# Swapping residues in a nanobody against a tetratricopeptide repeat protein

The target was a tetratricopeptide repeat protein from Actinomycetes: MFNPDVISSLALDWTGDPYGRFRWAEGLFAQKKYREAARELQALIAEVSDDLDVRHGLLDARLLLARAQYHAAHLTRAEETCRQILADHPTEAYAALLLGRSLERQSRRDEAALVMARARALGAEV

The starting nanobody, numbered sequentially along the chain, was: QVQLQESGGGLVQAGGSLRLSCTYSGQTSNLGIVGWFRQAPGKERETVATIFISSGYTQYADAVKGRFTISRDNAKDTVYLEMNSLKPEDTAVYYCASLDLSSERRTFTNWGQGTQVTVSS

Folding the sequences together gives this model.
């Protein structure tokens, strides 16, 4: 039996795997498909869980989401994502750096300077 | 327009090994996932193993875990399936197929012609 409906079932194994979905979004990001990467990551994060013990895989996905939003010029979304990361991971230097870059691109120099100082104190190279 | 060519099939005794190759060419810039599939007579086509081209992340069907290995050689634009400890139930036509990152339906749309693997007892 060779019809399109049977073939589509072959793709479902990786779409039900959170790690596979993250790797798909990485592929999109590497090809500069930033809006598509952000859409996939947003869906993945919303579906995986709000379980507080799921920080390892979620942190990587949330950081990639912020990067994708930043490069897609969705700067207010990137800012929001970075602030959410910092609320859960206050010492994540890269999130602070990206927040500062997002604020700079929004011409919010005074706020960006404060956040950049935080990123440097956390060990980021600015 | 990705073109796929399988090779390496043949006749082997149970317990033996084979290595299948899938060489891809054409418009490969959006190549996302390559998979090996198989279809035995009277059975539905099933997934054997997949590899994400960008990350190298692999997945395997339960029936082949620990016996088969999927891998990629970037210099040769080739994906391999190393098949060890082969069993008669591994007898099938093996296909490679690809899934582009641009695919909204996320289905394998580019298929090779297949290569026969026969495992005798």
């Amino acid at each position: 039996m060779f019809n399109p409906d049977v073939i589509s079932s072959l793709a479902l194994d990786w779409t039900g795997d959170p790690y596979g979905r993250f790797r798909w979004a990485e592929g999109l990001f590497a090809q500069k498909k930033y809006r598509e990467a952000a859409r996939e990551l947003q869906a993945l994060i919303a579906e995986v869980s709000d379980d507080l013990d799921v920080r390892h895989g979620l942190l990587d996905a949330r950081l990639l989401l912020a990067r994708a939003q930043y490069h897609a010029a969705h700067l207010t979304r990137a800012e929001e994502t970075c602030r959410q990361i910092l609320a859960d991971h206050p010492t994540e230097a890269y999130a602070a750096l990206l927040l500062g870059r997002s604020l700079e691109r929004q011409s919010r120099r005074d706020e960006a300077a404060l956040v950049m100082a935080r990123a440097r104190a956390l060990g980021a190279e600015v | 327009q990705v073109q796929l060519q399988e090779s390496g099939g043949g006749l082997v005794q149970a317990g033996g090994s084979l290595r299948l190759s899938c060489t891809y060419s054409g418009q490969t810039s959006n190549l996302g996932i390559v998979g090996w599939f198989r279809q035995a007579p009277g059975k539905e086509r099933e997934t054997v193993a997949t590899i994400f081209i960008s990350s190298g992340y692999t997945q395997y069907a339960d029936a082949v875990k620990g016996r088969f290995t999927i891998s990629r050689d970037n210099a040769k634009d080739t994906v391999y399936l190393e098949m060890n400890s082969l069993k008669p139930e591994d007898t099938a036509v093996y296909y490679c197929a690809s899934l582009d990152l641009s695919s909204e339906r996320r289905t394998f749309t580019n298929w090779g012609q297949g290569t026969q693997v026969t495992v005798s007892s």

Nothing was measured in a lab, so every structure and outcome here is a computational prediction.

## Step 1: I33A/L99V

I33A/L99V left the binder's predicted hold on the target tighter. Binder I33 (CDR1) and L99 (CDR3) had both rested against target W14 and W24. Afterwards, V99 kept W24, while A33 only grazed target L12 and W24.

The binder also shifted. Its F52 reached target L12 and its L101 reached target Q31 and K33, though its S29 lost a backbone hydrogen bond to Q31. Smaller side chains may have let it settle differently, but neither swap was tested alone. Both entered the working design.

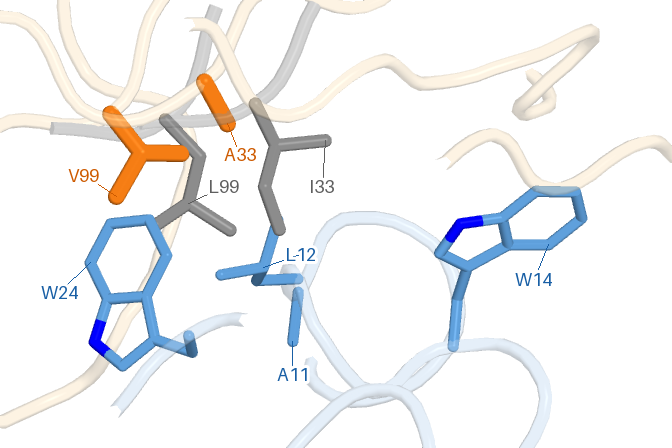
I33A/L99V near target A11, L12, W14 and W24, with old side chains gray, new ones orange and target residues blue. The close-ups each come from a single predicted structure, whose polar contacts are dashed; the text counts only contacts that most of the models share.

## Step 2: R106Y

Computationally, the binder carrying R106Y bound far less favorably than the working design. In CDR3, R106 had formed salt bridges with target D13 and E40, touched L12 and W24, and paired backbones with L12, although it sat near the target's like-charged R21. The variant could not be placed reliably, so this version of the binder may have depended on those salt bridges. The swap was dropped.

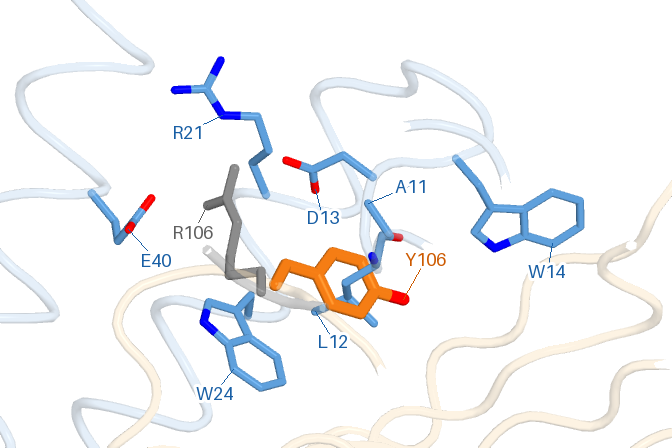
R106Y overlaid on the earlier pose, near target L12, D13, R21, W24 and E40.

## Step 3: G32L

Predicted binding after G32L was worse than that of the working design. G32 in CDR1 had only brushed target W24, whereas leucine lay against target W14 in a shifted pose. New contacts appeared elsewhere, but binder N30, F37 and F52 lost theirs with target K33, L10 and G20, respectively. Making room for a side chain probably cost more than it returned, and glycine stayed.

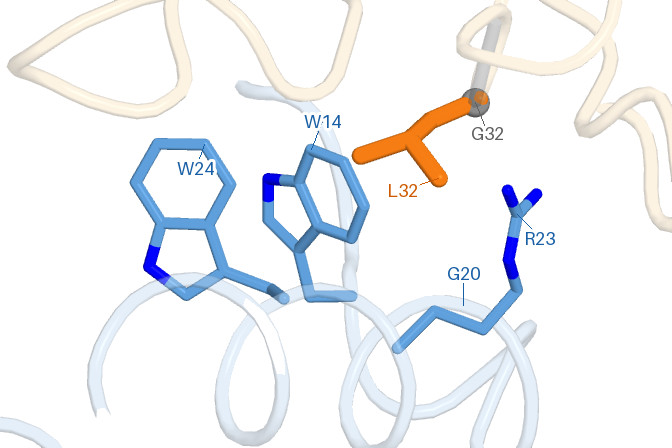
G32L near target W14, G20, R23 and W24, with the old binder overlaid on the new pose.

## Step 4: Y57L/D100S

The Y57L/D100S variant was predicted to bind far worse and was discarded. Y57 in CDR2 had hydrogen-bonded to target D17 and lain across Y19, G20 and R23, while D100 in CDR3 hardly reached target W24. No dependable pose emerged. Losing the well-connected tyrosine was the likelier cause, though this step could not separate the two swaps.

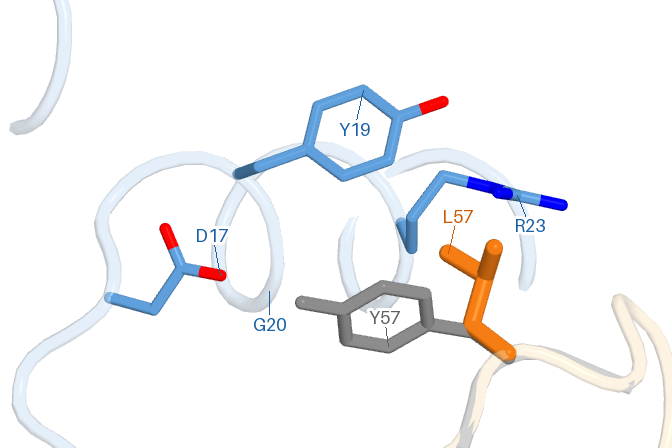
Y57L overlaid on the earlier pose, near target D17, Y19, G20 and R23.

## Step 5: Y57E

Y57E left the modelled hold far looser, with no trustworthy placement of the binder. Glutamate removed the ring that had covered target Y19, G20 and R23. It would also have brought a negative charge toward target D17, where tyrosine had offered a hydrogen bond. Either could have hurt, and Y57 was retained.

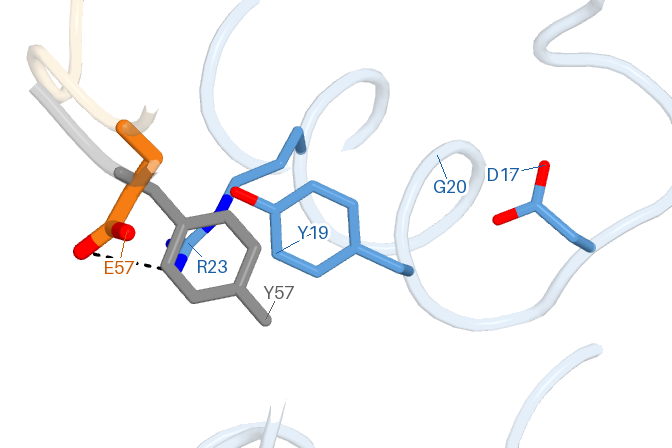
Y57E beside target D17, Y19, G20 and R23.

## Step 6: G32D

In the computation, the binder carrying G32D compared very unfavorably with the working design. Glycine had sat just within reach of target W24, and aspartate gave no convincing complex. Together with G32L, this suggested little room for a side chain, or a need for glycine's backbone flexibility. The swap was rejected.

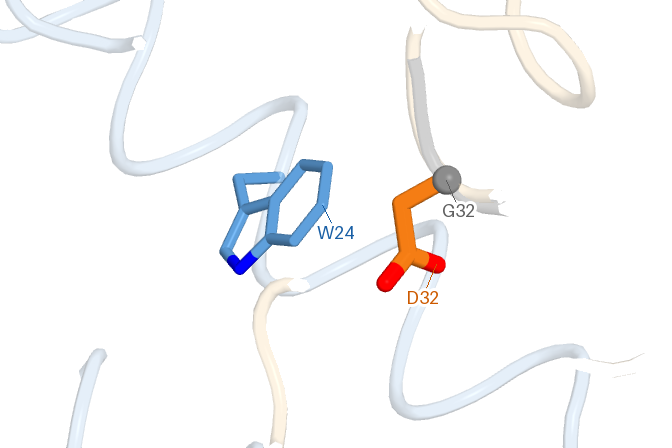
G32D overlaid on the earlier pose, near target W24.

## Step 7: F52L

Modelled binding after F52L was better than that of the working design. F52 in CDR2 had contacted target L12, G20, R23 and W24. Leucine kept R23 and W24 and traded the others for W14. A smaller, branched hydrophobic side chain may have fitted more comfortably against the two tryptophans than a rigid ring. F52L was carried forward.

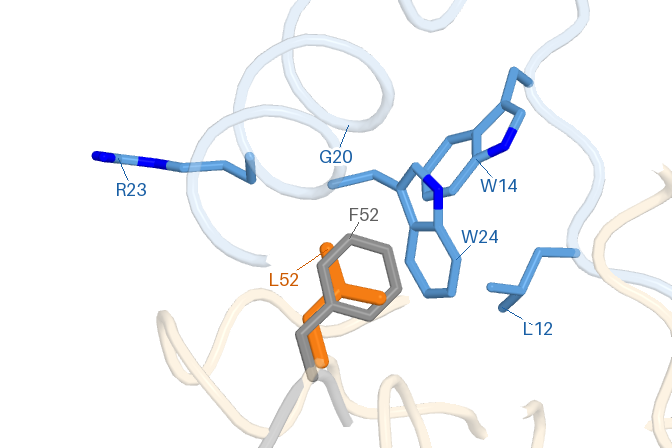
F52L among target L12, W14, G20, R23 and W24.

## Step 8: Y57N

The Y57N variant was expected to bind far worse, and its position on the target was uncertain. Asparagine can form hydrogen bonds, but it was probably too short to reach target D17 while also covering Y19, G20 and R23 as tyrosine had. The working design kept Y57.

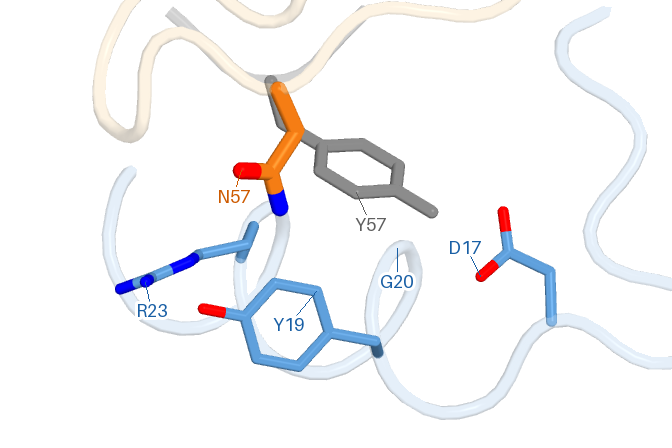
Y57N overlaid on the earlier pose, near target D17, Y19, G20 and R23.

## Step 9: R106Y

R106Y, now made with binder L52 in place, tightened the predicted hold. Tyrosine preserved arginine's backbone hydrogen bond with target L12 and its contacts with L12, W14 and W24. It replaced the salt bridge to target E40 with packing and a hydrogen bond, and also hydrogen-bonded to target R21. Nearby, binder E104 gained a salt bridge with target R39.

The same swap had fared very badly in step 2, and only F52L distinguished the two backgrounds. By now the arginine no longer paired with target D13, so perhaps there was less to lose. R106Y joined the working design.

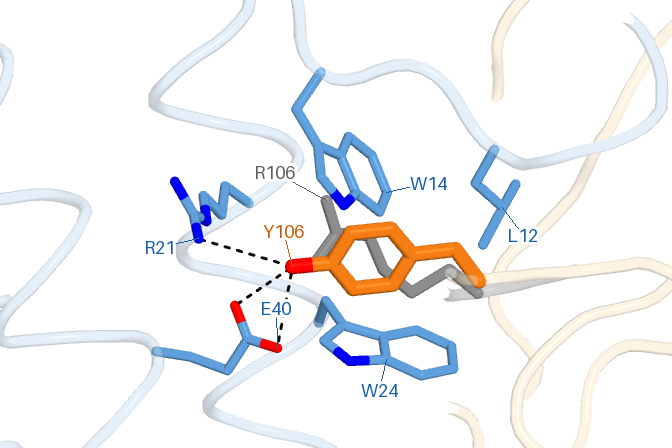
R106Y among target L12, W14, R21, W24 and E40.

## Step 10: G32L/A33E

Computationally, the binder carrying G32L/A33E bound much less favorably, and no reliable pose was found. Binder G32 had skimmed target W24, and A33 had leaned on target L12. G32L had already hurt in an earlier background, and a charge beside hydrophobic L12 plausibly added to the damage, though their shares were unknown. Neither swap was kept.

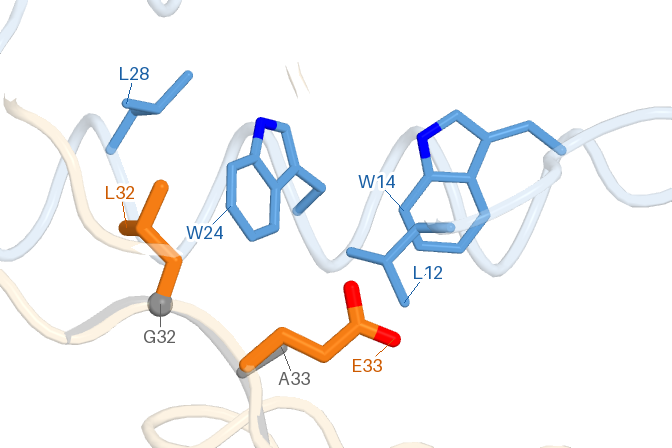
G32L/A33E overlaid on the earlier pose, near target L12, W14, W24 and L28.

## Step 11: S29W/L101D

Predicted binding after S29W/L101D was far worse than that of the working design. In CDR1, W29 only grazed target Q31, as serine had. In CDR3, L101 had nestled against target W24, L28, Q31 and K33. Aspartate kept W24, hydrogen-bonded to Q31 and formed a salt bridge with K33, but lost L28.

The new polar bonds may not have repaid the lost hydrophobic packing and the cost of stripping water from a charge, although S29W could also have contributed. The pair was dropped.

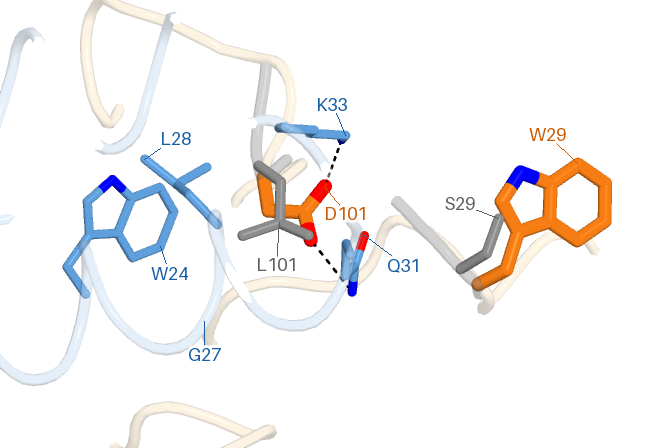
S29W/L101D near target W24, G27, L28, Q31 and K33.

## Step 12: F108W

The F108W variant was predicted to bind far worse. Like F108 in CDR3, tryptophan paired backbones with target L10 and touched A11 and L12, and it even added packing against L10. Elsewhere, however, binder T50 lost target L12, while binder Q59 and Y106 lost hydrogen bonds to the target's D13 backbone and R21, respectively. The larger ring probably disturbed the surrounding fit, and F108 stayed.

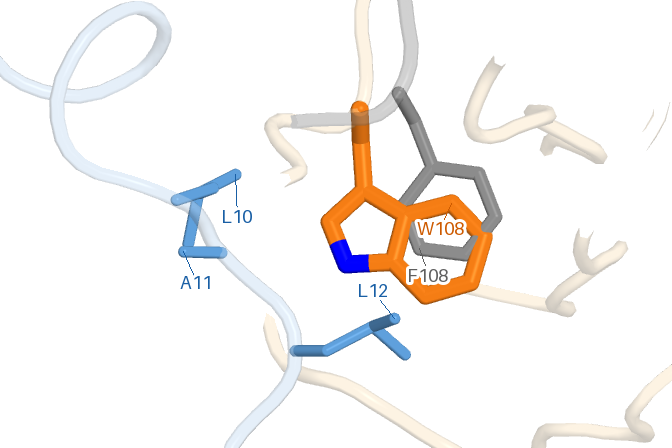
F108W beside target L10, A11 and L12.

## Step 13: D100V

D100V left the computed hold about as it was. Both side chains made only glancing contact with target W24. Changes elsewhere seemed to cancel out: binder L52 and L101 picked up target L12 and G27, for example, while binder V99 lost target W24 and the E104 salt bridge to target R39 disappeared. The working design kept D100.

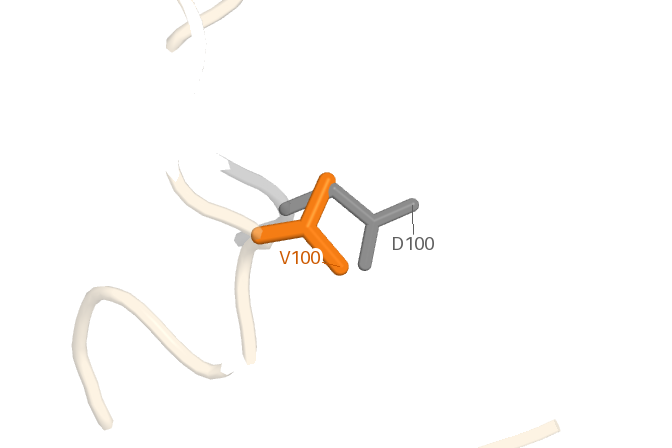
D100V, with no target residue close enough to be drawn.

## Step 14: L52Y

As modelled, the binder carrying L52Y bound far less favorably than the working design. Leucine had fitted against target W14, R23 and W24, whereas the tyrosine variant had no credible pose. This agreed with step 7 in suggesting that the site suited a compact aliphatic side chain better than an aromatic one. L52 remained.

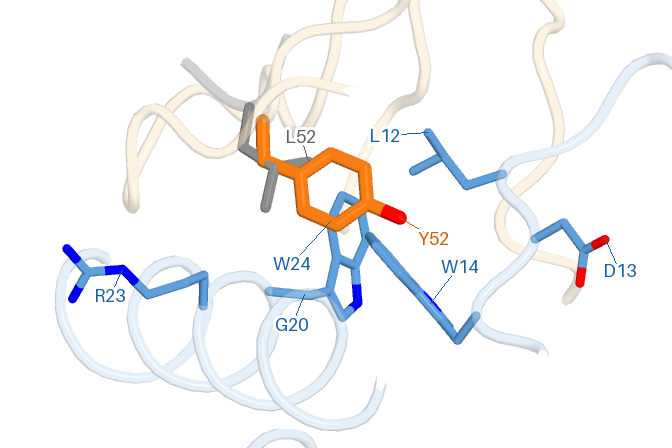
L52Y overlaid on the earlier pose, near target L12, W14, G20, R23 and W24.

## Step 15: Y57Q

Expected binding after Y57Q was far worse, and the binder could not be positioned with confidence. Glutamine reaches farther than asparagine, yet it too failed to replace tyrosine against target D17, Y19, G20 and R23. Every replacement tried here lacked both the ring and its hydroxyl, so either or both could have mattered. Y57 stayed.

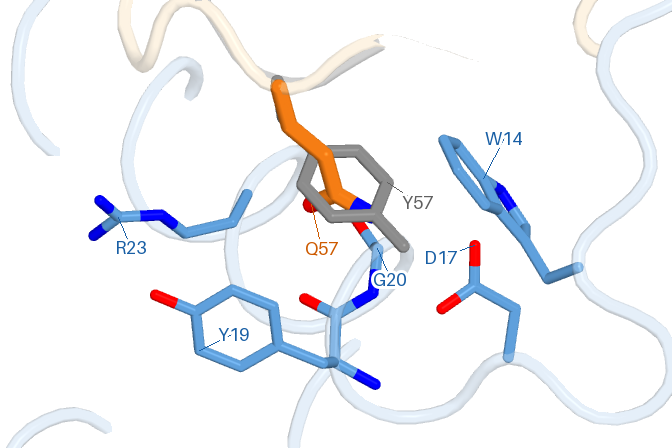
Y57Q overlaid on the earlier pose, near target W14, D17, Y19, G20 and R23.

## Step 16: F108I

The F108I variant was computed to bind far worse and was set aside. Phenylalanine had held the target's L10–L12 stretch, but isoleucine made no consistent target contact. Binder A33, E104 and Y106 also lost their links to target L12, R39 and R21, respectively. With tryptophan apparently too large, and isoleucine perhaps too short or awkwardly branched, the site seemed to select for shape as well as hydrophobicity.

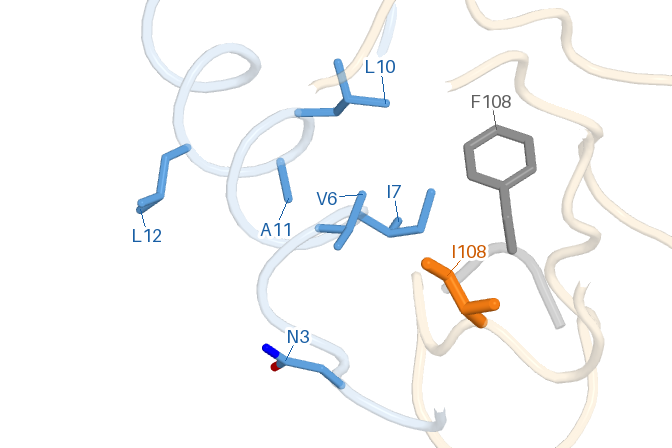
F108I near target N3, V6, I7, L10, A11 and L12.

## The final design and what the target wanted

The best design came from step 9 and carried I33A/F52L/L99V/R106Y. It was predicted to bind far better than the starting nanobody, with a confidently modelled interface.

Its sequence was: QVQLQESGGGLVQAGGSLRLSCTYSGQTSNLGAVGWFRQAPGKERETVATILISSGYTQYADAVKGRFTISRDNAKDTVYLEMNSLKPEDTAVYYCASVDLSSERYTFTNWGQGTQVTVSS

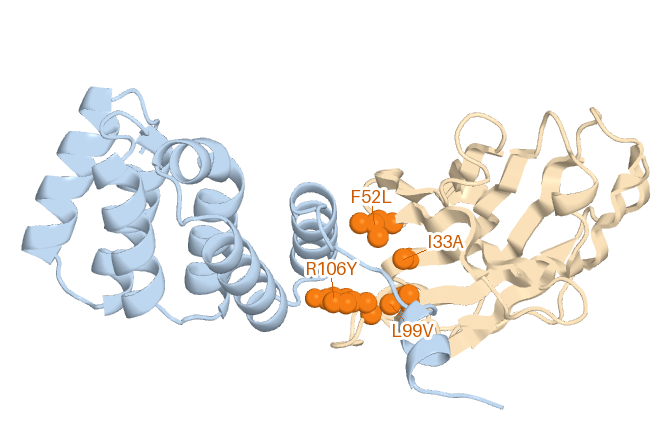
The whole final complex, with the target pale blue, the binder pale orange and the side chains changed by I33A/F52L/L99V/R106Y as orange spheres.

The predictions favored modestly sized hydrophobic side chains around target L12, W14, W24 and L28, supplied by binder A33, L52, V99 and L101. Of these, only position 52 was tested alone. They also favored three aromatic anchors on the binder: Y57 against target D17, Y19, G20 and R23; Y106 hydrogen-bonded to target R21 and E40; and F108 against target A11 and L12. The last two also paired backbones with the target's L10–L12 loop.

The predictions argued against adding a side chain at binder G32, putting a ring at 52, replacing Y57 or resizing F108. Acidic residues at 33 and 101 looked unfavorable too, though only paired swaps tested them, while position 100 tolerated valine. Y106 was favored only once L52 was present, so a rejected swap can be worth retesting after another part of the interface changes.